# Mutating a nanobody against a DUF4936 family protein

The target was a DUF4936 family protein from Burkholderiales.

Target sequence: MSSVVVLVWFRADPARNEECLRSLRALAARIEARFGVRGRFGWRDEPEKNRRTWLESWEPVDAGQESDFVEALGAEAASLGFGELAPGGRFVDVFHWADAAKDAPRCA

Starting nanobody, numbered sequentially rather than by an antibody scheme: QLQLVESGGGLVQAGGSLRLSCTASGSTGVMGWFRQGPGKEREFVAVITRSGTDTYYVDSVKGRFTISRDNAKNTLYLQMNSLKSEDTAVYYCAAYPPGYLWKLYWGKGTRVTVSS

A model of the two together, with the target as the first chain:
Amino acid sequence: MSSVVVLVWFRADPARNEECLRSLRALAARIEARFGVRGRFGWRDEPEKNRRTWLESWEPVDAGQESDFVEALGAEAASLGFGELAPGGRFVDVFHWADAAKDAPRCA
Amino acid sequence: QLQLVESGGGLVQAGGSLRLSCTASGSTGVMGWFRQGPGKEREFVAVITRSGTDTYYVDSVKGRFTISRDNAKNTLYLQMNSLKSEDTAVYYCAAYPPGYLWKLYWGKGTRVTVSS
């Protein structure tokens, strides 16, 4: 049974960085409680454009449950106000690890 | 462009019921209802997944409101029972288009007024 990582990115106003982080933390707590999937967040700034790009990573997601997970993640985010925080939308990509065998526990 | 048209709003006495509808111009992913009361920011009310298997509600409406959808008609519903004066608001339909971009598209809203 393979797993995937779900990556999400969105652009946001840096003036709202604290709101974004609070809402991302709330999202992560809800997702972990329901799915056991860990959320991690990063960002990159483009100061000349007064723009922050946020990155979310969600793993491990069972490949057989990918569609249900992605849909639930989107619904949970909508309920937390990401329609306002990410007015240009949130972009979702699903990746398979190129070397899934290296994620398996190693026998001692 | 995804277009959303709400209907079913109106004036109702406290304790009464209304059913809101929203028809989308095409297929949608997640859909939901949001509302904006007088002098307030727009707030989340309810959201439903495309399959209808998952529903989410703000605490103040749990047990009174039921969200549902009919994908064959591209239509979203909100059954509102036991209405209270604090439910007075403009109710907006919102939806993701299908695909990888989770940008909410919004209807123009339908007004609900709950009188005591």
């Amino acid at each position: 049974m393979s797993s995937v990582v779900v990556l999400v990115w969105f652009r946001a106003d840096p003036a709202r960085n604290e709101e974004c982080l609070r809402s991302l933390r709330a999202l992560a707590a809800r997702i972990e409680a329901r799915f056991g999937v860990r959320g991690r967040f990063g960002w990159r700034d483009e100061p000349e454009k007064n723009r922050r790009t946020w990155l979310e990573s969600w793993e491990p997601v069972d490949a057989g449950q990918e569609s249900d997970f992605v849909e639930a993640l989107g619904a949970e985010a909508a309920s937390l106000g990401f329609g306002e925080l990410a007015p240009g939308g949130r972009f979702v990509d699903v990746f398979h690890w190129a070397d899934a065998a290296k994620d398996a526990p190693r026998c001692a | 462009q995804l277009q959303l048209v709400e209907s079913g709003g109106g004036l109702v006495q406290a304790g009464g019921s209304l059913r809101l509808s929203c028809t989308a111009s095409g297929s949608t992913g997640v859909m939901g209802w949001f509302r904006q009361g007088p002098g307030k920011e727009r707030e989340f009310v309810a959201v439903i997944t495309r399959s209808g298997t998952d529903t989410y509600y703000v605490d103040s409406v749990k047990g009174r409101f039921t969200i549902s959808r009919d994908n064959a008609k591209n239509t979203l519903y909100l059954q509102m029972n036991s209405l209270k004066s604090e439910d007075t608001a403009v109710y907006y339909c919102a939806a993701y288009p299908p695909g990888y971009l989770w940008k909410l598209y919004w209807g123009k809203g339908t007004r609900v007024t709950v009188s005591s």

All structures and binding effects described here were computed, and none was measured.

Candidate 1. L104H changed a leucine in the binder's third binding loop, CDR3, that rested against target G83. It was expected to reduce affinity sharply and was dropped. The complex could not be modelled reliably, so any preference for a nonpolar residue here was only an inference.

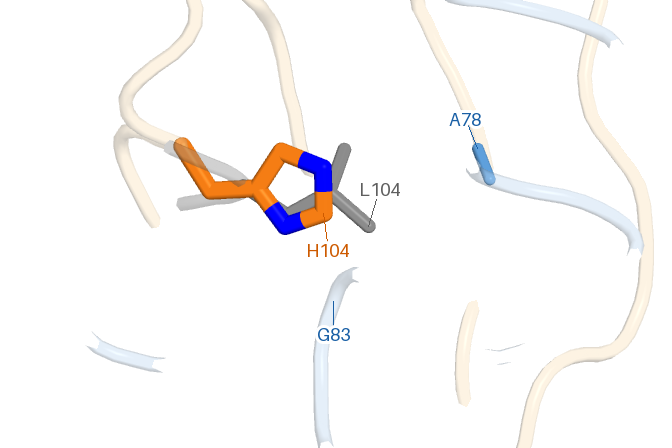
L104H near target A78 and G83, with the old side chain gray, the new one orange and target residues blue. In every panel, a dashed line is a polar contact in that particular model; some don't hold up in repeat predictions, and the text doesn't count them.

Candidate 2. Y100I+L104F changed that leucine and a CDR3 tyrosine that lay against target V92, hydrogen bonding backbone to backbone. The pair was expected to enhance affinity and was carried forward. I100 preserved both contacts and F104 settled on target A78, though binder R42 lost its salt bridge to target E84. Better hydrophobic packing may have helped, but neither mutation was isolated.

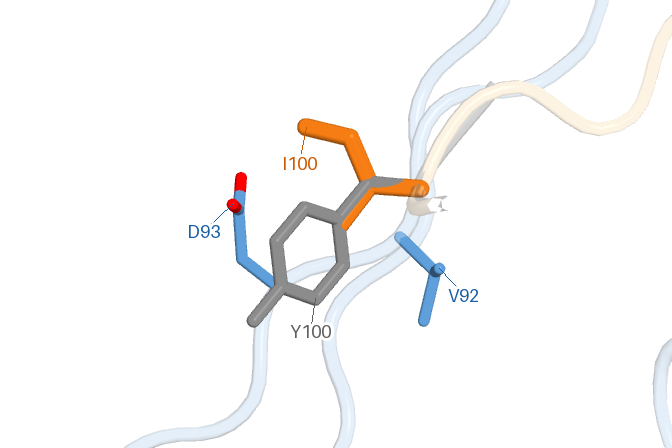
Y100I beside target V92 and D93.

Candidate 3. S51K+Y96F+I100W replaced a CDR2 serine that grazed target E71, a CDR3 tyrosine hydrogen bonded to the backbone of target G74, and the isoleucine on target V92. Expected to be a stronger binder, it became the best design so far. K51 formed a salt bridge with target D68, W100 extended to target V94, and the binder's R42 bridge returned. Together these gains probably outweighed the hydrogen bond that F96, lacking a hydroxyl, gave up.

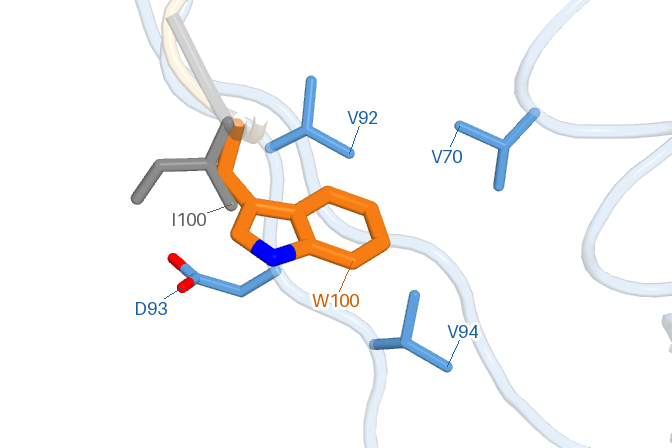
I100W with target V70, V92, D93 and V94.

Candidate 4. T49Q lengthened a CDR2 residue that sat against target E71. The result was expected to be a weaker binder and was set aside. Q49 touched target A75 as well as E71, so the contacts did not explain the decline.

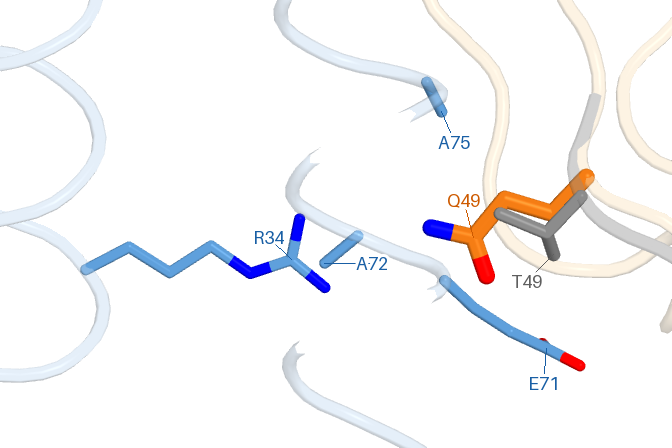
T49Q among target R34, E71, A72 and A75.

Candidate 5. F96Q+W100R+W102L altered three CDR3 aromatics. F96 brushed target G74, W100 covered target V92 and V94, and W102 spanned target V70, L73, G74, R90 and V92. The combination was expected to reduce affinity and was not kept. Q96 had no stable partner, R100 added a salt bridge to target E66, and L102 retained only target R90 and V92. The new charge pair apparently could not offset the other changes, though no single mutation could be blamed.

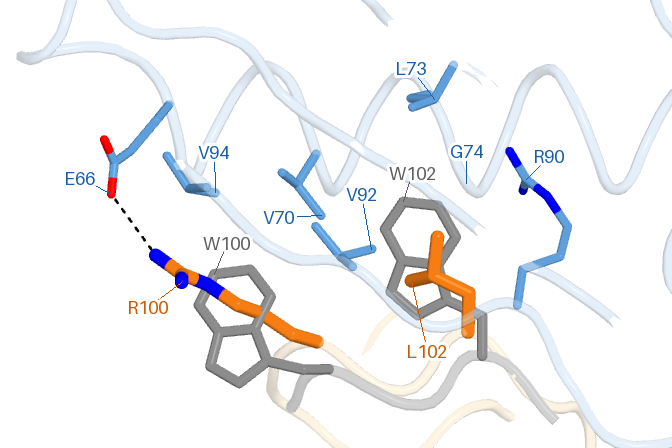
W102L and W100R with target E66, V70, L73, G74, R90, V92 and V94.

Candidate 6. Y56D+W100Y changed W100 again, along with a tyrosine flanking CDR2 that hydrogen bonded to target R34 and lay on target A75 and E76. A much weaker binder was expected, and both mutations were discarded. Y100 kept the tryptophan's contacts and added others. D56 formed a salt bridge with target R30 but sat close to target E76, where repulsion between the two acids may have contributed to the loss.

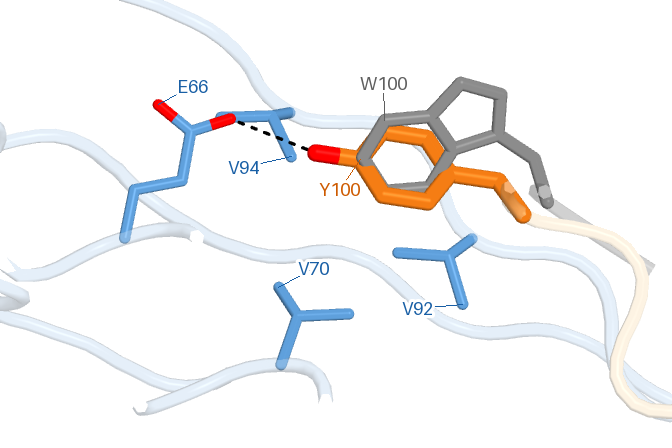
W100Y beside target E66, V70, V92 and V94.

Candidate 7. T49I+L101F enlarged the threonine on target E71 and a CDR3 leucine on target G89 and F91. This was expected to reduce affinity, leaving candidate 3 in place. The old contacts survived and F101 also reached target G88, so the model offered no clear cause.

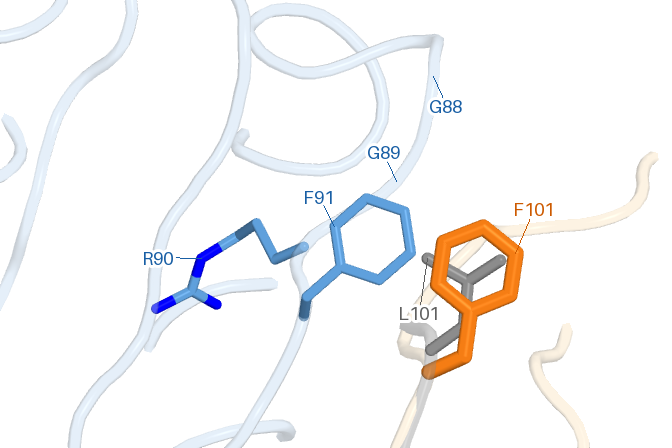
L101F along target G88, G89, R90 and F91.

Candidate 8. L101V+K103N+F104L shrank three CDR3 residues, which touched target G89 and F91, G88 and G89, and A78 and G83, respectively. The set was expected to reduce affinity greatly and was rejected. No dependable binding geometry emerged, perhaps because too much of the loop's packing surface went at once.

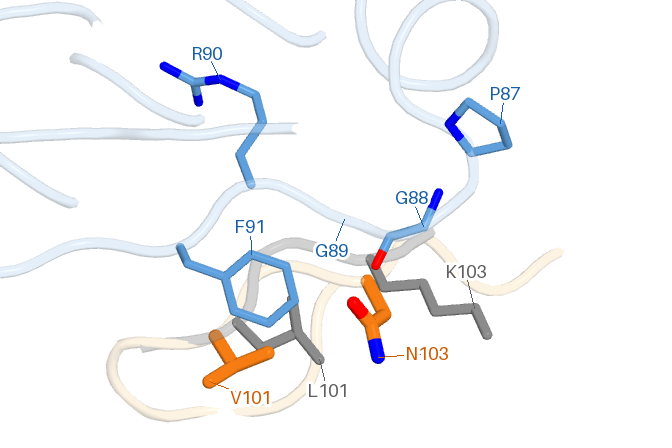
K103N and L101V beside target P87 through F91.

Candidate 9. V47L+T49R replaced a valine at the edge of CDR2, lying on target A75 and A78, and the threonine on target E71. It was expected to be a weaker binder and was dropped. L47 shifted to target A78 and S79. R49 formed salt bridges with target D68 and E71 but approached the positive target R34, while binder K51 lost its own bridge to D68. Repulsion and competition for one acid plausibly outweighed the gains.

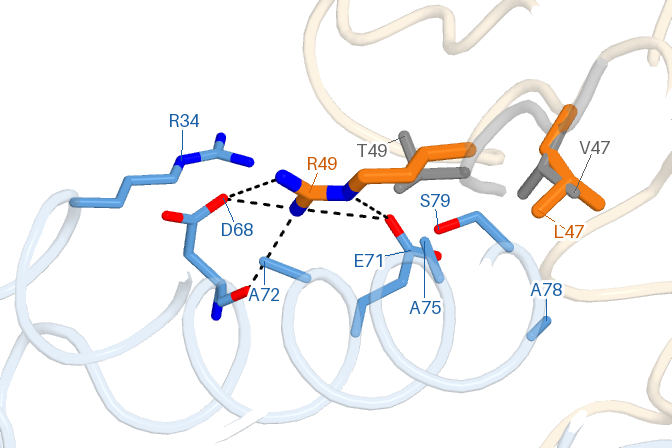
T49R and V47L with target R34, D68, E71, A72, A75, A78 and S79.

Candidate 10. W102L alone replaced the tryptophan spanning target V70, L73, G74, R90 and V92. It was expected to enhance affinity and gave the new best design so far. L102 kept target V70, R90 and V92, including the backbone hydrogen bond to R90. Binder Y56 gained a hydrogen bond to target E76, and binder W100 reached target E66. The smaller side chain may have let the interface settle more closely. This also suggested that candidate 5 had suffered from F96Q, W100R or their combination with L102.

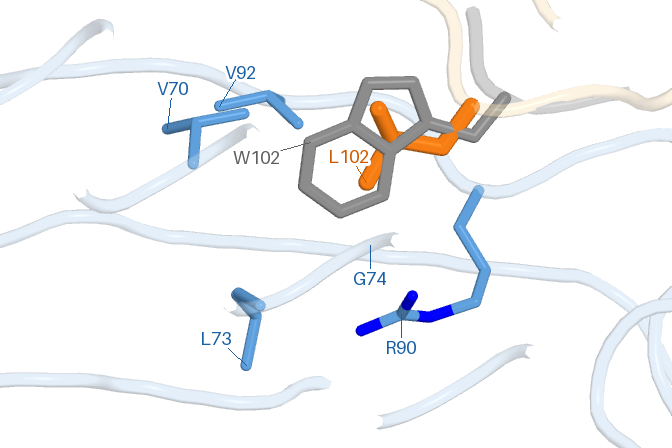
W102L among target V70, L73, G74, R90 and V92.

Candidate 11. V30M lengthened a CDR1 valine resting on target A75. A weaker binder was expected, so valine stayed. M30 reached target G74, but binder F96 lost that contact and binder Y56 lost its hydrogen bond to target E76. The longer chain may have nudged other residues out of place.

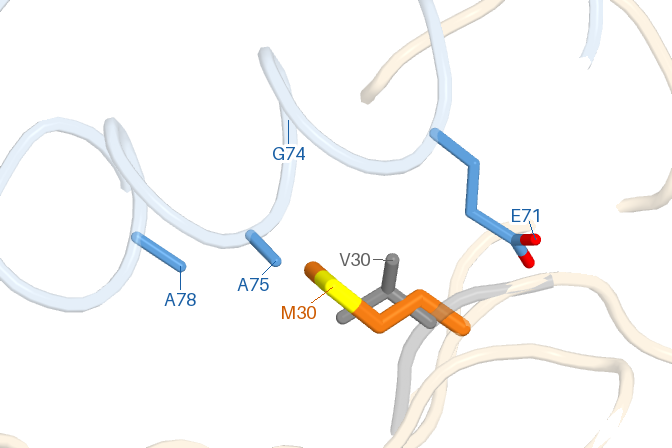
V30M near target E71, G74, A75 and A78.

Candidate 12. Y56N removed a tyrosine that hydrogen bonded to target R34 and E76 and lay across target A75, E76 and S79. Expected affinity was about unchanged, and tyrosine was retained. N56 made just a hydrogen bond to target S79, while binder V30 and F44 gained packing that may have compensated. The ring therefore appeared dispensable despite its broad contacts.

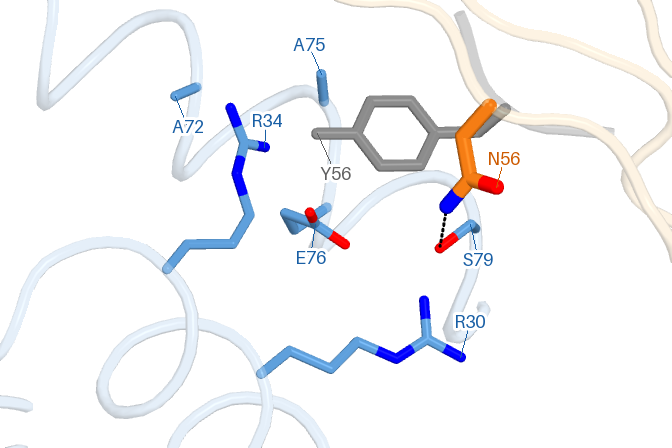
Y56N with target R30, R34, A72, A75, E76 and S79.

Candidate 13. K51R exchanged the lysine paired with target D68 for another positive residue. It was expected to bind about equally well and was not adopted. R51 made no lasting contact, hinting that this salt bridge contributed little.

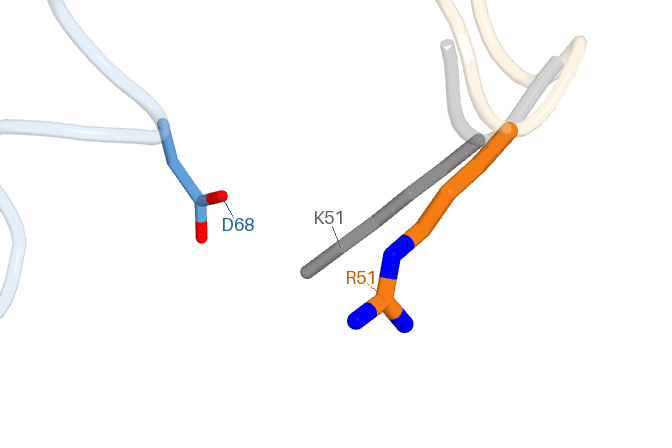
K51R near target D68.

Candidate 14. G29A added a methyl group to a CDR1 glycine that only skimmed target E71. It was expected to reduce affinity, and glycine stayed. A29 made firmer contact with target E71, which did not account for the loss. Glycine's backbone freedom may have mattered to the loop.

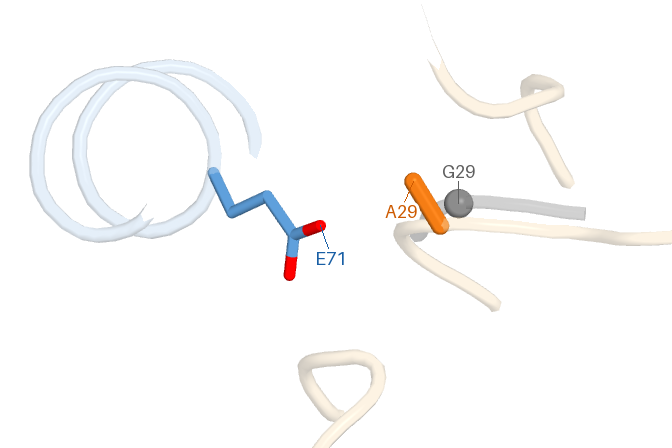
G29A beside target E71.

Candidate 15. G29Y+K51R+L102D changed that glycine, the lysine paired with target D68, and the leucine on target V70, R90 and V92. It was expected to be a far weaker binder and was discarded. The nanobody could not be placed with confidence. Since K51R alone had been neutral, the likelier causes were bulk at position 29 or a charge at the largely nonpolar site of 102.

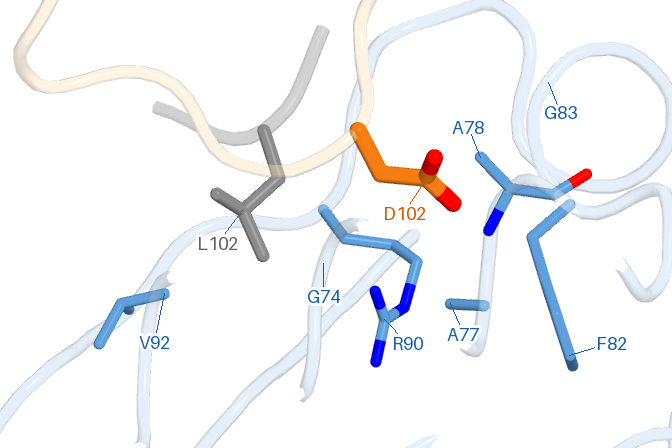
L102D with target G74, A77, A78, F82, G83, R90 and V92.

Candidate 16. D54N+L102I neutralized a CDR2 aspartate salt-bridged to target R34 and reshaped the same leucine. These conservative mutations were expected to reduce affinity steeply, and neither was kept. N54 made only a hydrogen bond to target R34, and I102 traded target V70 for G74. The lost charge pair, isoleucine's branching near the backbone, or both could have been responsible.

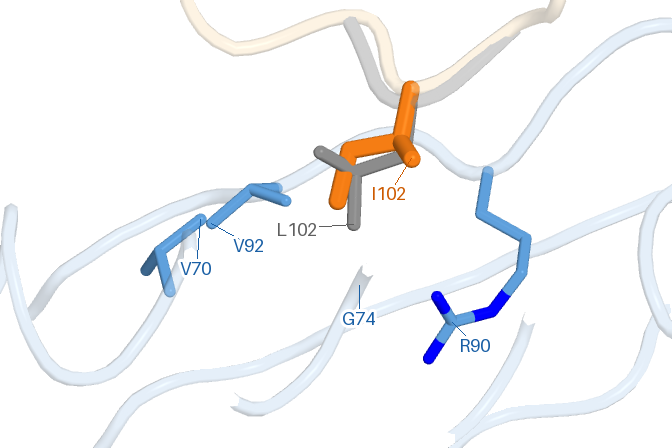
L102I among target V70, G74, R90 and V92.

Candidate 17. R50V+F104Q replaced a CDR2 arginine, which held target E71 by a salt bridge and a backbone hydrogen bond, and the phenylalanine on target A78 and G83. A much weaker binder was expected, and the pair was dropped. No trustworthy complex was obtained. A polar residue at 104 echoed candidate 1, although removing the arginine's charge may also have hurt.

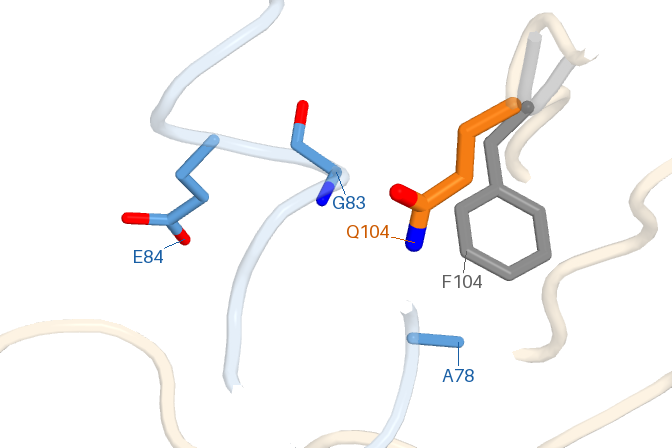
F104Q near target A78, G83 and E84.

Candidate 18. V30N+K103Q changed the valine on target A75 and the lysine lying along target G88 and G89. It was expected to reduce affinity greatly and was rejected. N30 and Q103 hydrogen bonded to the target backbone at E71 and G88, respectively, but binder T49 lost its packing on E71 and binder R50 its backbone bond there. The new bonds may not have repaid that disruption and the cost of stripping water from polar groups.

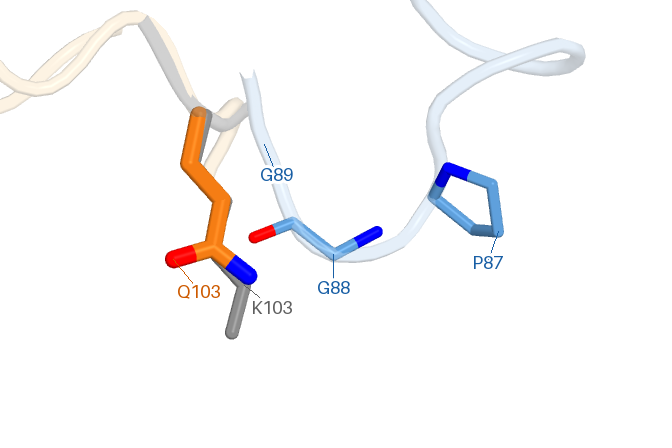
K103Q beside target P87, G88 and G89.

Candidate 19. V47I+Y56R+F96N altered the valine on target A75, the tyrosine bonded to target R34 and E76, and the phenylalanine on target G74. It was expected to be a weaker binder and was not kept. I47 stayed on target A75, R56 paired with target E76 but neared the positive target R30, and N96 lost steady contact. Repulsion or lost packing could have explained the decline.

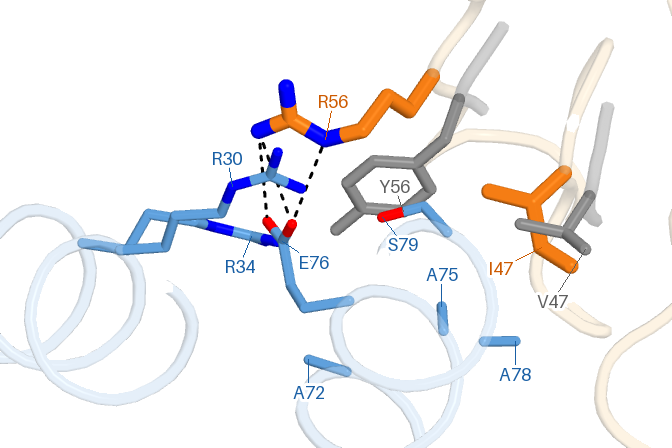
Y56R and V47I with target R30, R34, A72, A75, E76, A78 and S79.

The best design overall was candidate 10, carrying S51K+Y96F+Y100W+W102L+L104F. It was expected to be a far stronger binder than the starting nanobody, and its interface was modelled with confidence.

Final sequence: QLQLVESGGGLVQAGGSLRLSCTASGSTGVMGWFRQGPGKEREFVAVITRKGTDTYYVDSVKGRFTISRDNAKNTLYLQMNSLKSEDTAVYYCAAFPPGWLLKFYWGKGTRVTVSS

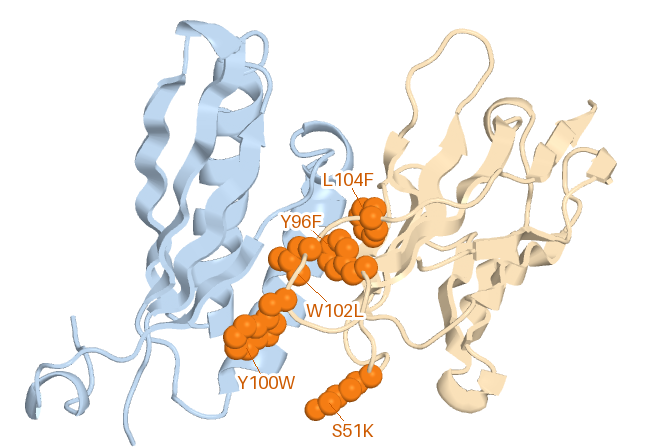
The final complex, with the target pale blue, the binder pale orange and side chains that differ from the start as orange spheres.

Against this target, the predictions favored a largely hydrophobic CDR3 whose backbone at 100 and 102 paired with target V92 and R90. The preferred loop had tryptophan at 100, leucine at 101, lysine at 103, and phenylalanine at 96 and 104. Leucine in place of tryptophan at 102 was the only gain traced to one mutation. Along the target's helical face, the predictions favored compact binder residues (G29, V30, V47 and T49), with binder R50 and D54 opposite target E71 and R34, although neither charge was tested alone. Binder position 51 tolerated arginine, and 56 tolerated asparagine. The predictions argued against extra bulk at 29, 30 and 49 and polar residues at 104. Less certainly, because these came in combinations, they also disfavored polar residues at 30, 96 and 102, and charges at 49 or 56 that landed beside like charges on the target.